User: This site on the target, a YjbQ family protein from *Methanosalsum natronophilum*, mixes a strongly basic strand end, a nearby acidic residue and a greasy patch between a strand and a helix. How can one nanobody satisfy all three?
Target sequence: MKILTRKRTDIIDITSRVNSQIQKSDLNDGICVIYSKHTTNSLVINENEKKLLSDISKLLAKLIPDGKDYLHDSIDNNAAAHLKSTLLNNSLAVPFKNKELELGRWQSLFLFEFDGPRERNLLVSLVKCDNFY
Starting nanobody: QVQLVESGGGLVQAGGSLRLSCTASGRTSSIDAMAWFRQAPGKEREFLATVSWGNDNIYYMDSVKGRFTISRDKGKNTVYLQMDSLKPEDTAVYYCTAMLQFEVGKEYWGQGTQVTVSS

Predicted complex (target, then binder):
Amino acid sequence: MKILTRKRTDIIDITSRVNSQIQKSDLNDGICVIYSKHTTNSLVINENEKKLLSDISKLLAKLIPDGKDYLHDSIDNNAAAHLKSTLLNNSLAVPFKNKELELGRWQSLFLFEFDGPRERNLLVSLVKCDNFY
Amino acid sequence: QVQLVESGGGLVQAGGSLRLSCTASGRTSSIDAMAWFRQAPGKEREFLATVSWGNDNIYYMDSVKGRFTISRDKGKNTVYLQMDSLKPEDTAVYYCTAMLQFEVGKEYWGQGTQVTVSS
Repeated sequence: MKILTRKRTDIIDITSRVNSQIQKSDLNDGICVIYSKHTTNSLVINENEKKLLSDISKLLAKLIPDGKDYLHDSIDNNAAAHLKSTLLNNSLAVPFKNKELELGRWQSLFLFEFDGPRERNLLVSLVKCDNFY
Repeated sequence: QVQLVESGGGLVQAGGSLRLSCTASGRTSSIDAMAWFRQAPGKEREFLATVSWGNDNIYYMDSVKGRFTISRDKGKNTVYLQMDSLKPEDTAVYYCTAMLQFEVGKEYWGQGTQVTVSS
């Protein structure tokens, strides 16, 4: 699954695109695994509310500012992006039933970009599972 | 609030070149990226290229890669699109956009500039 990011720090709701992969599959129920093949982005579950997303973006920029004499910046000048990726998740596992993600009312799936603009590759794997307690 | 003004459009023969400019005013210190789109008559807007203000990363769509070059001048708050080897299929209104830091899902748009490529 390819996602285009258009600025350095970007937040993209991927929920509907993941649901579309489930709808096209032969499985009704299971576990959806989303995996990022990159080291400068992350996968996050939170509320899709623009002010909250802005607050999260500001928090990450405050905790891990660019240009803080990171050792890696002498190599690739993107150390802050790697550090932010390390603090968060590179994979999500979400149950699905009746071809829909079992998300709470306030949950959306996000790709957090830290070193864009880029084309990002996410692997979506569906694992059959019939028992959710 | 950011205002964008495109310029440099016009009529050009196939195989020719044009350079578009887009200058931002207003809250320009918050600009995180600027981008170019185009819209041909009867078609949807097409994303072409973007450049980050923060890390200088550039992305091109395959349809324009190798023919078009995006660049910027931070001091002038200006993004450019150098268009080479122009084809009649490149005829469109070209739009500049800007995205600000910490504004999720928002883009600011210019009025557009017409590019017409004659055969």

Expert: By matching each region with its own chemistry. The starting design sets Asp32 (CDR1) beside the target's Lys7, Asn57 (CDR2) by Asp115, and Val104 (CDR3) against Ile11 and Leu53. Everything here, structures and outcomes alike, comes from a structure prediction model; nobody has measured binding.

User: The first candidate puts serine in place of Ala33 in CDR1 and arginine in place of Asn57 in CDR2. How does it fare?

Expert: It scores above the starting design and becomes the working design. Ala33 only touches the target's Lys7, while Ser33 hydrogen-bonds to the backbone of Arg6. Arg57 gains a salt bridge with Asp115, probably a good charge match despite Arg118 nearby. The two edits' shares can't be separated.

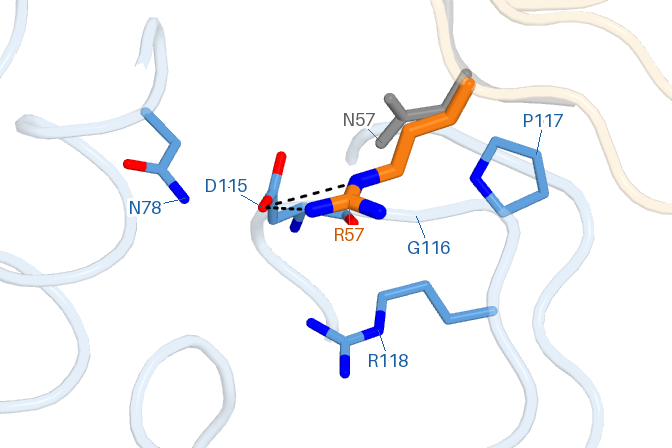
Arginine in place of Asn57, near the target's Asn78, Asp115, Gly116, Pro117 and Arg118, with the old side chain gray, the new one orange and the target's residues blue. Dashes in these pictures mark polar contacts in a single prediction; the description keeps to bonds found in a majority of the models.

User: What if tyrosine goes in place of Ser33?

Expert: Predicted affinity falls sharply, so the working design stays. Ser33 is small and bonds to the backbone of the target's Arg6; Tyr33 can't be placed with confidence. Its bulk may simply not fit.

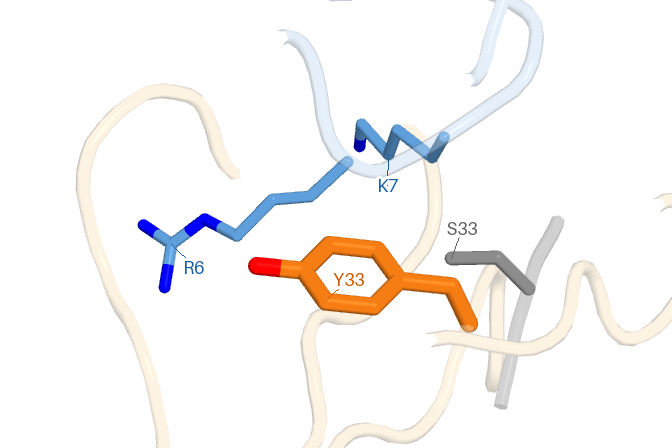
Tyrosine in place of Ser33, near the target's Arg6 and Lys7.

User: And tyrosine in place of Asp32, together with valine in place of Tyr59 in CDR2?

Expert: This candidate scores far below the working design, which is kept. Asp32 contacts the target's Lys7 and Arg8 and hydrogen-bonds to Thr9; Tyr59 lies on Leu4. Neither replacement has a reliable position. Losing a negative charge beside basic residues may hurt, but the pair hides each edit's share.

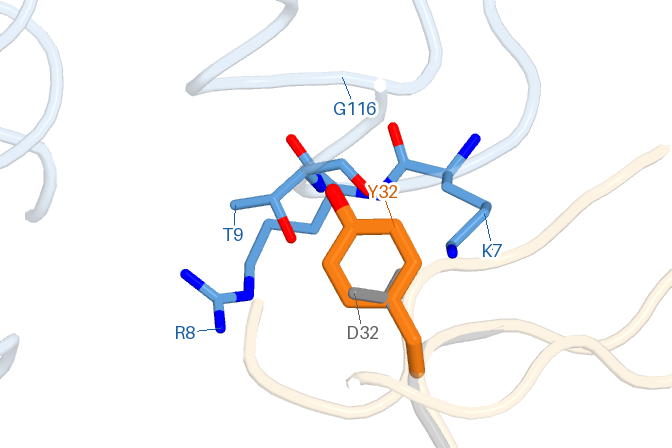
Tyrosine in place of Asp32, laid onto the earlier design's pose, near the target's Lys7, Arg8, Thr9 and Gly116.

User: Next, tyrosine in place of Ser33 again, now with asparagine in place of Phe102 in CDR3?

Expert: Again a steep predicted drop, and the working design is unchanged. Phe102 covers the target's Ser57, Lys58 and Ala61, but the model places neither new side chain confidently. Tyr33 already fails alone, so this says little about Asn102.

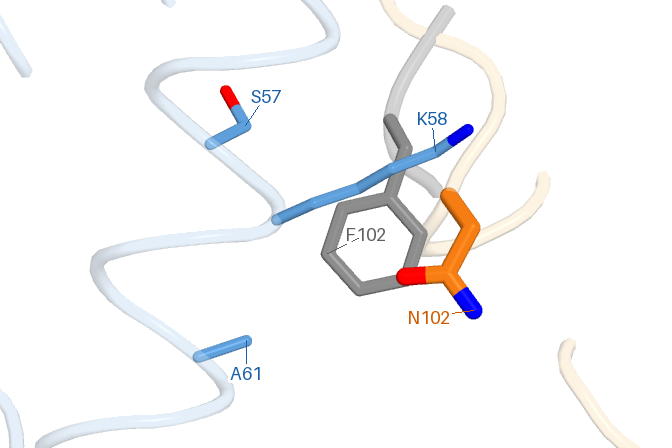
Asparagine in place of Phe102, near the target's Ser57, Lys58 and Ala61.

User: Suppose isoleucine replaces Ser52 in CDR2 and leucine replaces Phe102.

Expert: The score is about level, so the working design stays. Ser52 hardly meets the target, whereas Ile52 lies against Lys7, Arg8, Gly116 and Pro117. Leu102 keeps its backbone hydrogen bond to Ser54 but loses Ala61, and the binder's Asn55 loses its contacts with Arg8 and Asp115. Gains and losses may cancel.

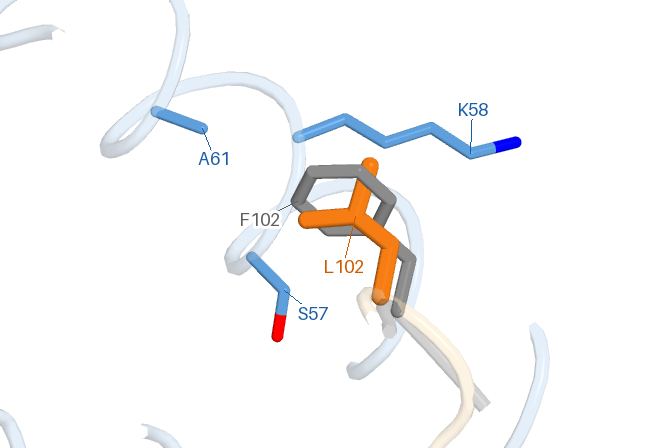
Leucine in place of Phe102, near the target's Ser57, Lys58 and Ala61.

User: What does glutamate do in place of Arg57?

Expert: It lowers predicted affinity, and the working design stands. Arg57's salt bridge with the target's Asp115 disappears, leaving Glu57 touching only Pro117. A negative charge is likely a poor neighbor for Asp115.

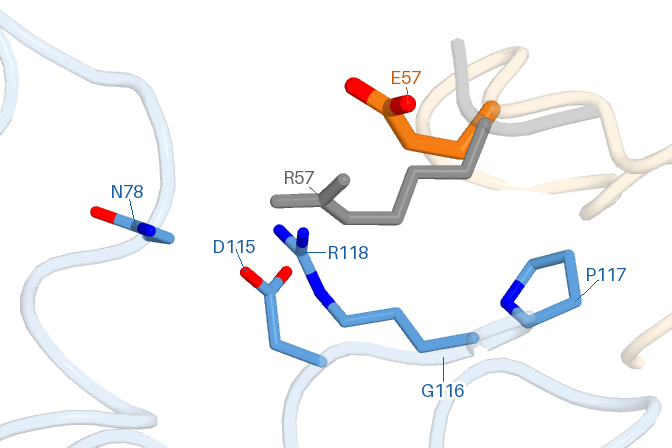
Glutamate in place of Arg57, near the target's Asn78, Asp115, Gly116, Pro117 and Arg118.

User: And serine in place of Asp32, on its own?

Expert: It scores below the working design, which remains. Asp32's hydrogen bonds to the target's Arg8 backbone and Thr9 vanish; Ser32 touches only Lys7. The shorter, uncharged side chain probably offers this basic stretch too little.

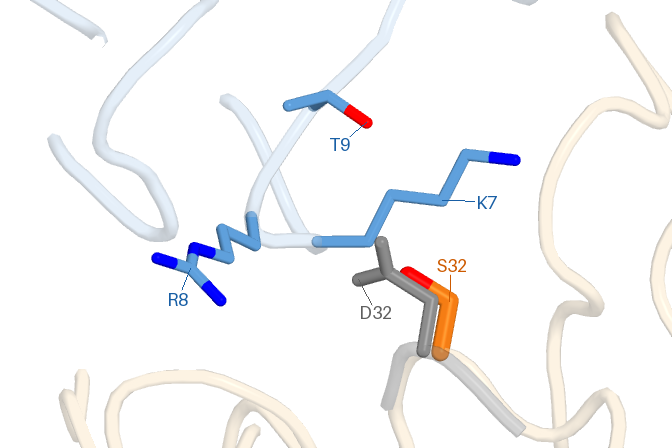
Serine in place of Asp32, near the target's Lys7, Arg8 and Thr9.

User: Would asparagine in place of Asp32 work, alongside isoleucine in place of Leu100 in CDR3?

Expert: The candidate lands far below the working design, so nothing carries over. Asn32 keeps hydrogen bonds to the target's Arg8 and Thr9 but loses Lys7. Residues 100 and 103 both lose their backbone hydrogen bonds to Lys7, and Ser33 loses its bond to Arg6. That wider loss may explain the size of the drop, though not which edit causes it.

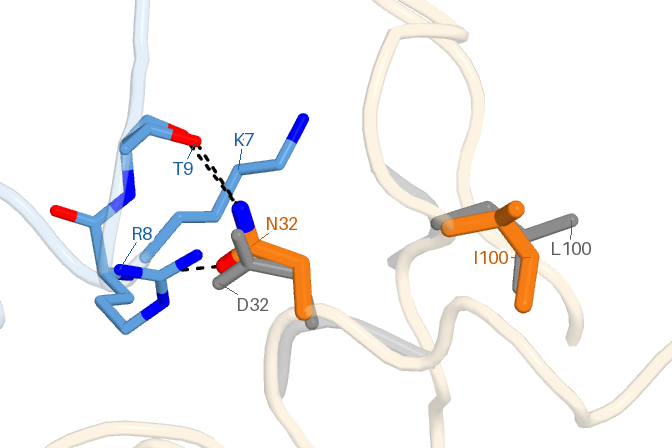
Asparagine in place of Asp32 and isoleucine in place of Leu100, near the target's Lys7, Arg8 and Thr9.

User: How about glutamate in place of Ser52 with tyrosine in place of Phe102?

Expert: Predicted affinity falls a long way, and the working design stays. Ser52 sits at the edge of Arg8, Gly116 and Pro117 on the target, and Phe102 covers Ser57, Lys58 and Ala61. With neither new side chain placed reliably, the contacts offer no explanation.

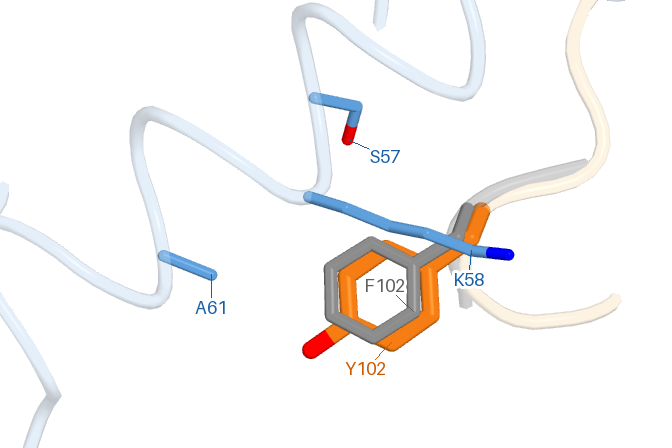
Tyrosine in place of Phe102, near the target's Ser57, Lys58 and Ala61.

User: Now aspartate in place of Gly54 and asparagine in place of Asp56, both in CDR2?

Expert: This one scores above the working design and replaces it. Gly54 barely meets the target's Arg8, while Asp54 forms a salt bridge with it, a likely source of the gain. Residue 56 has no steady target contact before or after, so its role is unclear. Asn55 gives up hydrogen bonds to Asp115 and the Gly116 backbone.

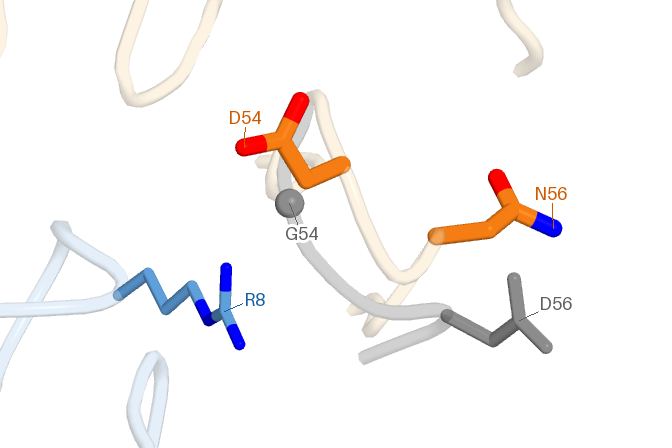
Aspartate in place of Gly54 and asparagine in place of Asp56, near the target's Arg8.

User: What about asparagine in place of Lys106 in CDR3?

Expert: It scores lower, so the working design holds. Lys106 has no steady target contact, and Asn106 merely comes near Lys50. The contacts don't account for the loss.

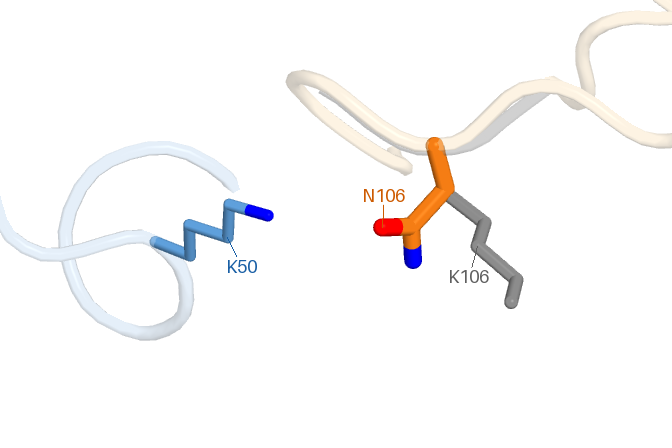
Asparagine in place of Lys106, near the target's Lys50.

User: Try alanine in place of Ser33 and tyrosine in place of Phe102.

Expert: The score drops far below the working design, which is retained. Tyr102 keeps every contact Phe102 makes. Ala33, however, loses the hydrogen bond to the target's Arg6 backbone, and Asp32 lets go of Arg8 and Thr9. Those lost polar contacts may matter, but an effect of Tyr102 can't be excluded.

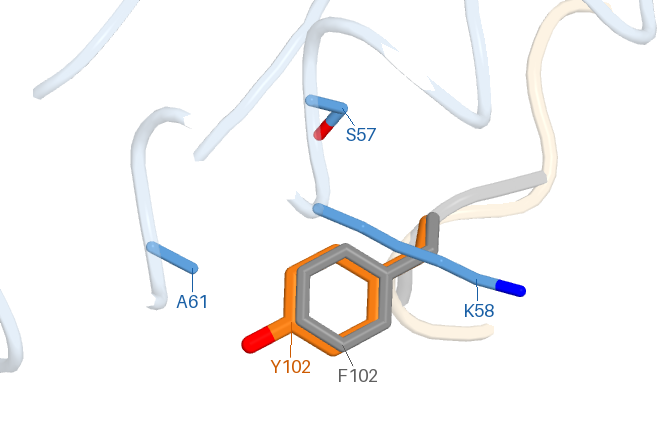
Tyrosine in place of Phe102, near the target's Ser57, Lys58 and Ala61.

User: And phenylalanine in place of Val104 in CDR3?

Expert: Predicted affinity rises, and this becomes the working design. Val104 touches the target's Ile11 and Leu53; Phe104 covers those plus Asp10, Ser54 and Ser57, and its backbone hydrogen-bonds to Lys50. A larger hydrophobic side chain seems to fill this patch better.

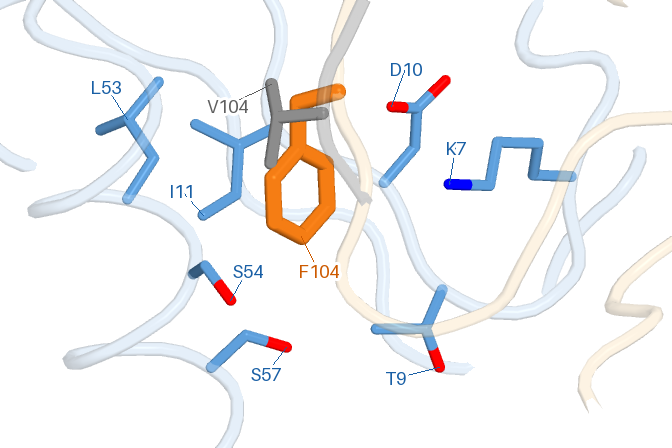
Phenylalanine in place of Val104, near the target's Lys7, Thr9, Asp10, Ile11, Leu53, Ser54 and Ser57.

User: Does tyrosine in place of Phe104 help, with glutamate in place of Met99 in CDR3?

Expert: No, the candidate scores far below the working design, which stays. Tyr104 keeps the packing and adds a hydrogen bond to the target's Ser57, but the backbone bond to Lys50 goes. Met99 touches Arg6 and Lys7; Glu99 keeps only Lys7. Losing greasy contact with Arg6 may cost something, yet the edits can't be told apart.

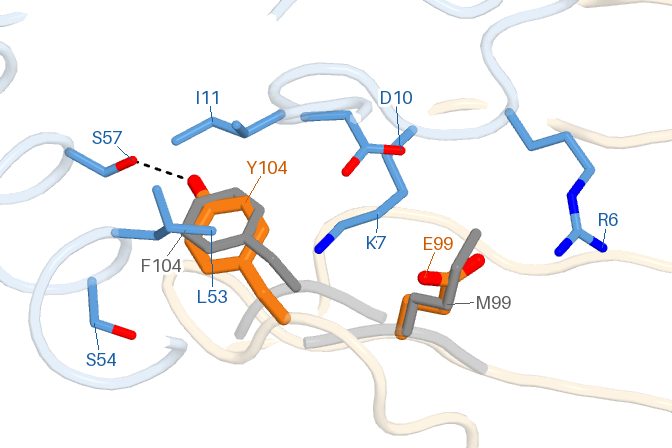
Tyrosine in place of Phe104 and glutamate in place of Met99, near the target's Arg6, Lys7, Asp10, Ile11, Leu53, Ser54 and Ser57.

User: Glutamate in place of Asp32 keeps the charge. What happens when valine also replaces Ile58 in CDR2?

Expert: Predicted affinity falls, leaving the working design in place. Glu32 gains a salt bridge with the target's Lys7 and keeps its bonds to the Arg8 and Thr9 backbones. But Phe104 loses its backbone bond to Lys50, and Asn55 loses Arg8. The longer acid may disturb its surroundings; Val58, which loses a faint touch on Pro117, could also contribute.

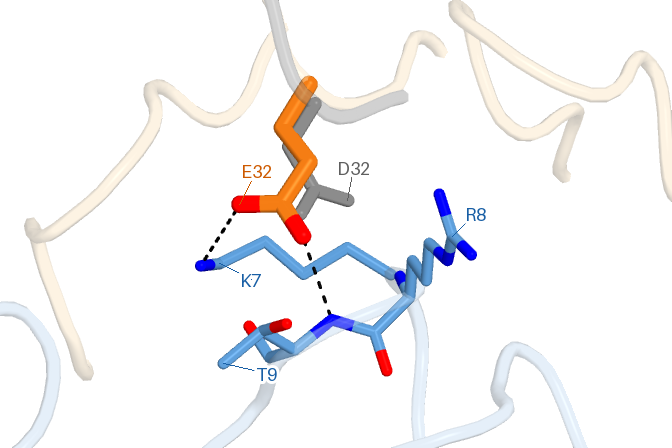
Glutamate in place of Asp32, near the target's Lys7, Arg8 and Thr9.

User: Next, proline in place of Tyr59 and tyrosine in place of Leu100?

Expert: It scores far below the working design, so neither is adopted. Pro59 still touches the target's Leu4 and Pro117, and residue 100 keeps its backbone hydrogen bond to Lys7. The contacts don't explain so large a fall.

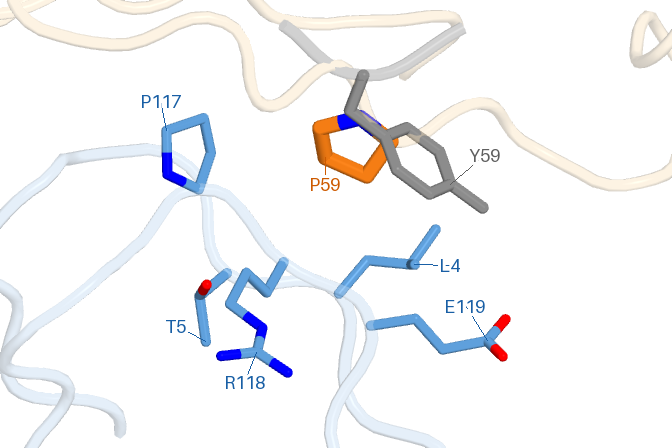
Proline in place of Tyr59, near the target's Leu4, Thr5, Pro117, Arg118 and Glu119.

User: And histidine in place of Tyr59 with serine in place of Glu103 in CDR3?

Expert: Another large predicted loss; the working design remains. His59 still meets the target's Leu4 and Pro117, and residue 103 keeps its backbone bond to Lys7. Only Phe104's backbone bond to Lys50 disappears, which seems too little to explain the result.

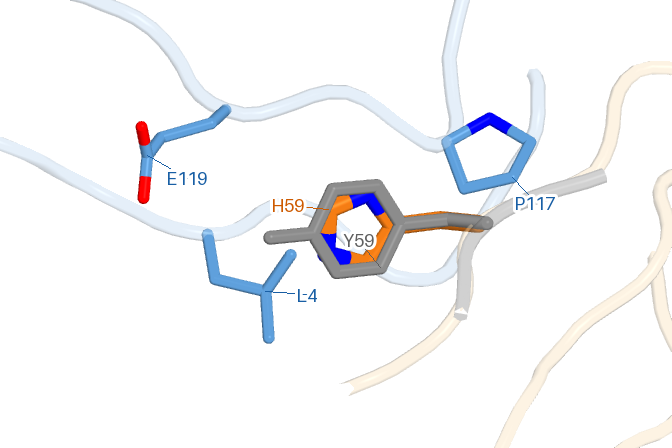
Histidine in place of Tyr59, near the target's Leu4, Pro117 and Glu119.

User: What about leucine in place of Ile58?

Expert: The score hardly moves, and the working design is kept. Both side chains just reach the target's Pro117. Swapping one hydrophobic residue for another of equal size at this edge probably changes little.

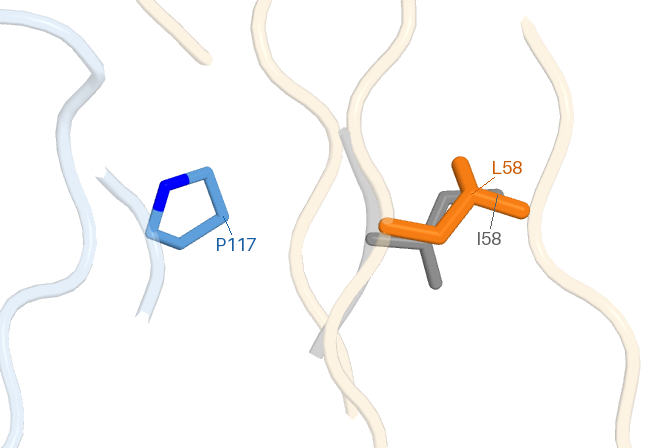
Leucine in place of Ile58, near the target's Pro117.

User: Which design is best overall, then?

Expert: The one with Ser33, Asp54, Asn56, Arg57 and Phe104. It scores far above the starting design, and its interface is predicted with confidence.
Final design: QVQLVESGGGLVQAGGSLRLSCTASGRTSSIDSMAWFRQAPGKEREFLATVSWDNNRIYYMDSVKGRFTISRDKGKNTVYLQMDSLKPEDTAVYYCTAMLQFEFGKEYWGQGTQVTVSS

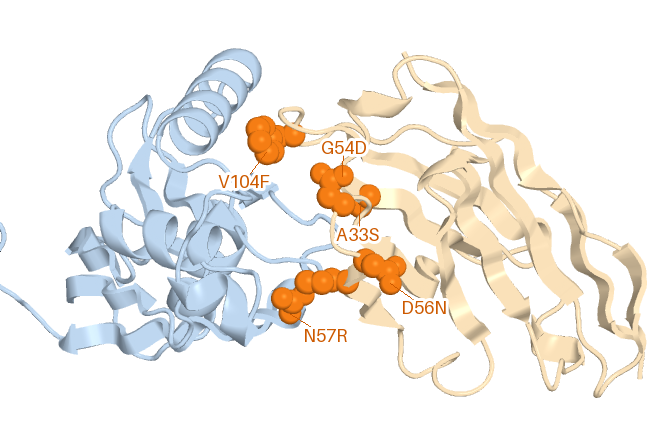
The whole final complex, with the target pale blue, the binder pale orange and the side chains that differ from the start shown as orange spheres.

User: So what does this target want from a binder?

Expert: The predictions favor acids against the basic strand end: Asp32 by Lys7 and Arg8, and Asp54 by Arg8. At 32, charge isn't enough; serine alone scores lower, and so does glutamate, though paired with another edit. Position 33 favors a small side chain, with serine bonding to the Arg6 backbone; tyrosine there is predicted to be very costly.

Position 57 favors a positive charge facing Asp115, and glutamate there scores lower. At 104, a large aromatic suits the patch around Ile11 and Leu53. Tyrosine there is doubtful, since it was tried only alongside Glu99.

Phe102 and Tyr59 are best left alone for now. Leu102 comes out level beside Ile52, while every other change at either position belongs to a pair that scores far lower, so the blame is unsettled. Keep Leu100 and Glu103 too, with the same doubt: their backbones hold Lys7. Lys106 also merits keeping, though its contacts don't show why.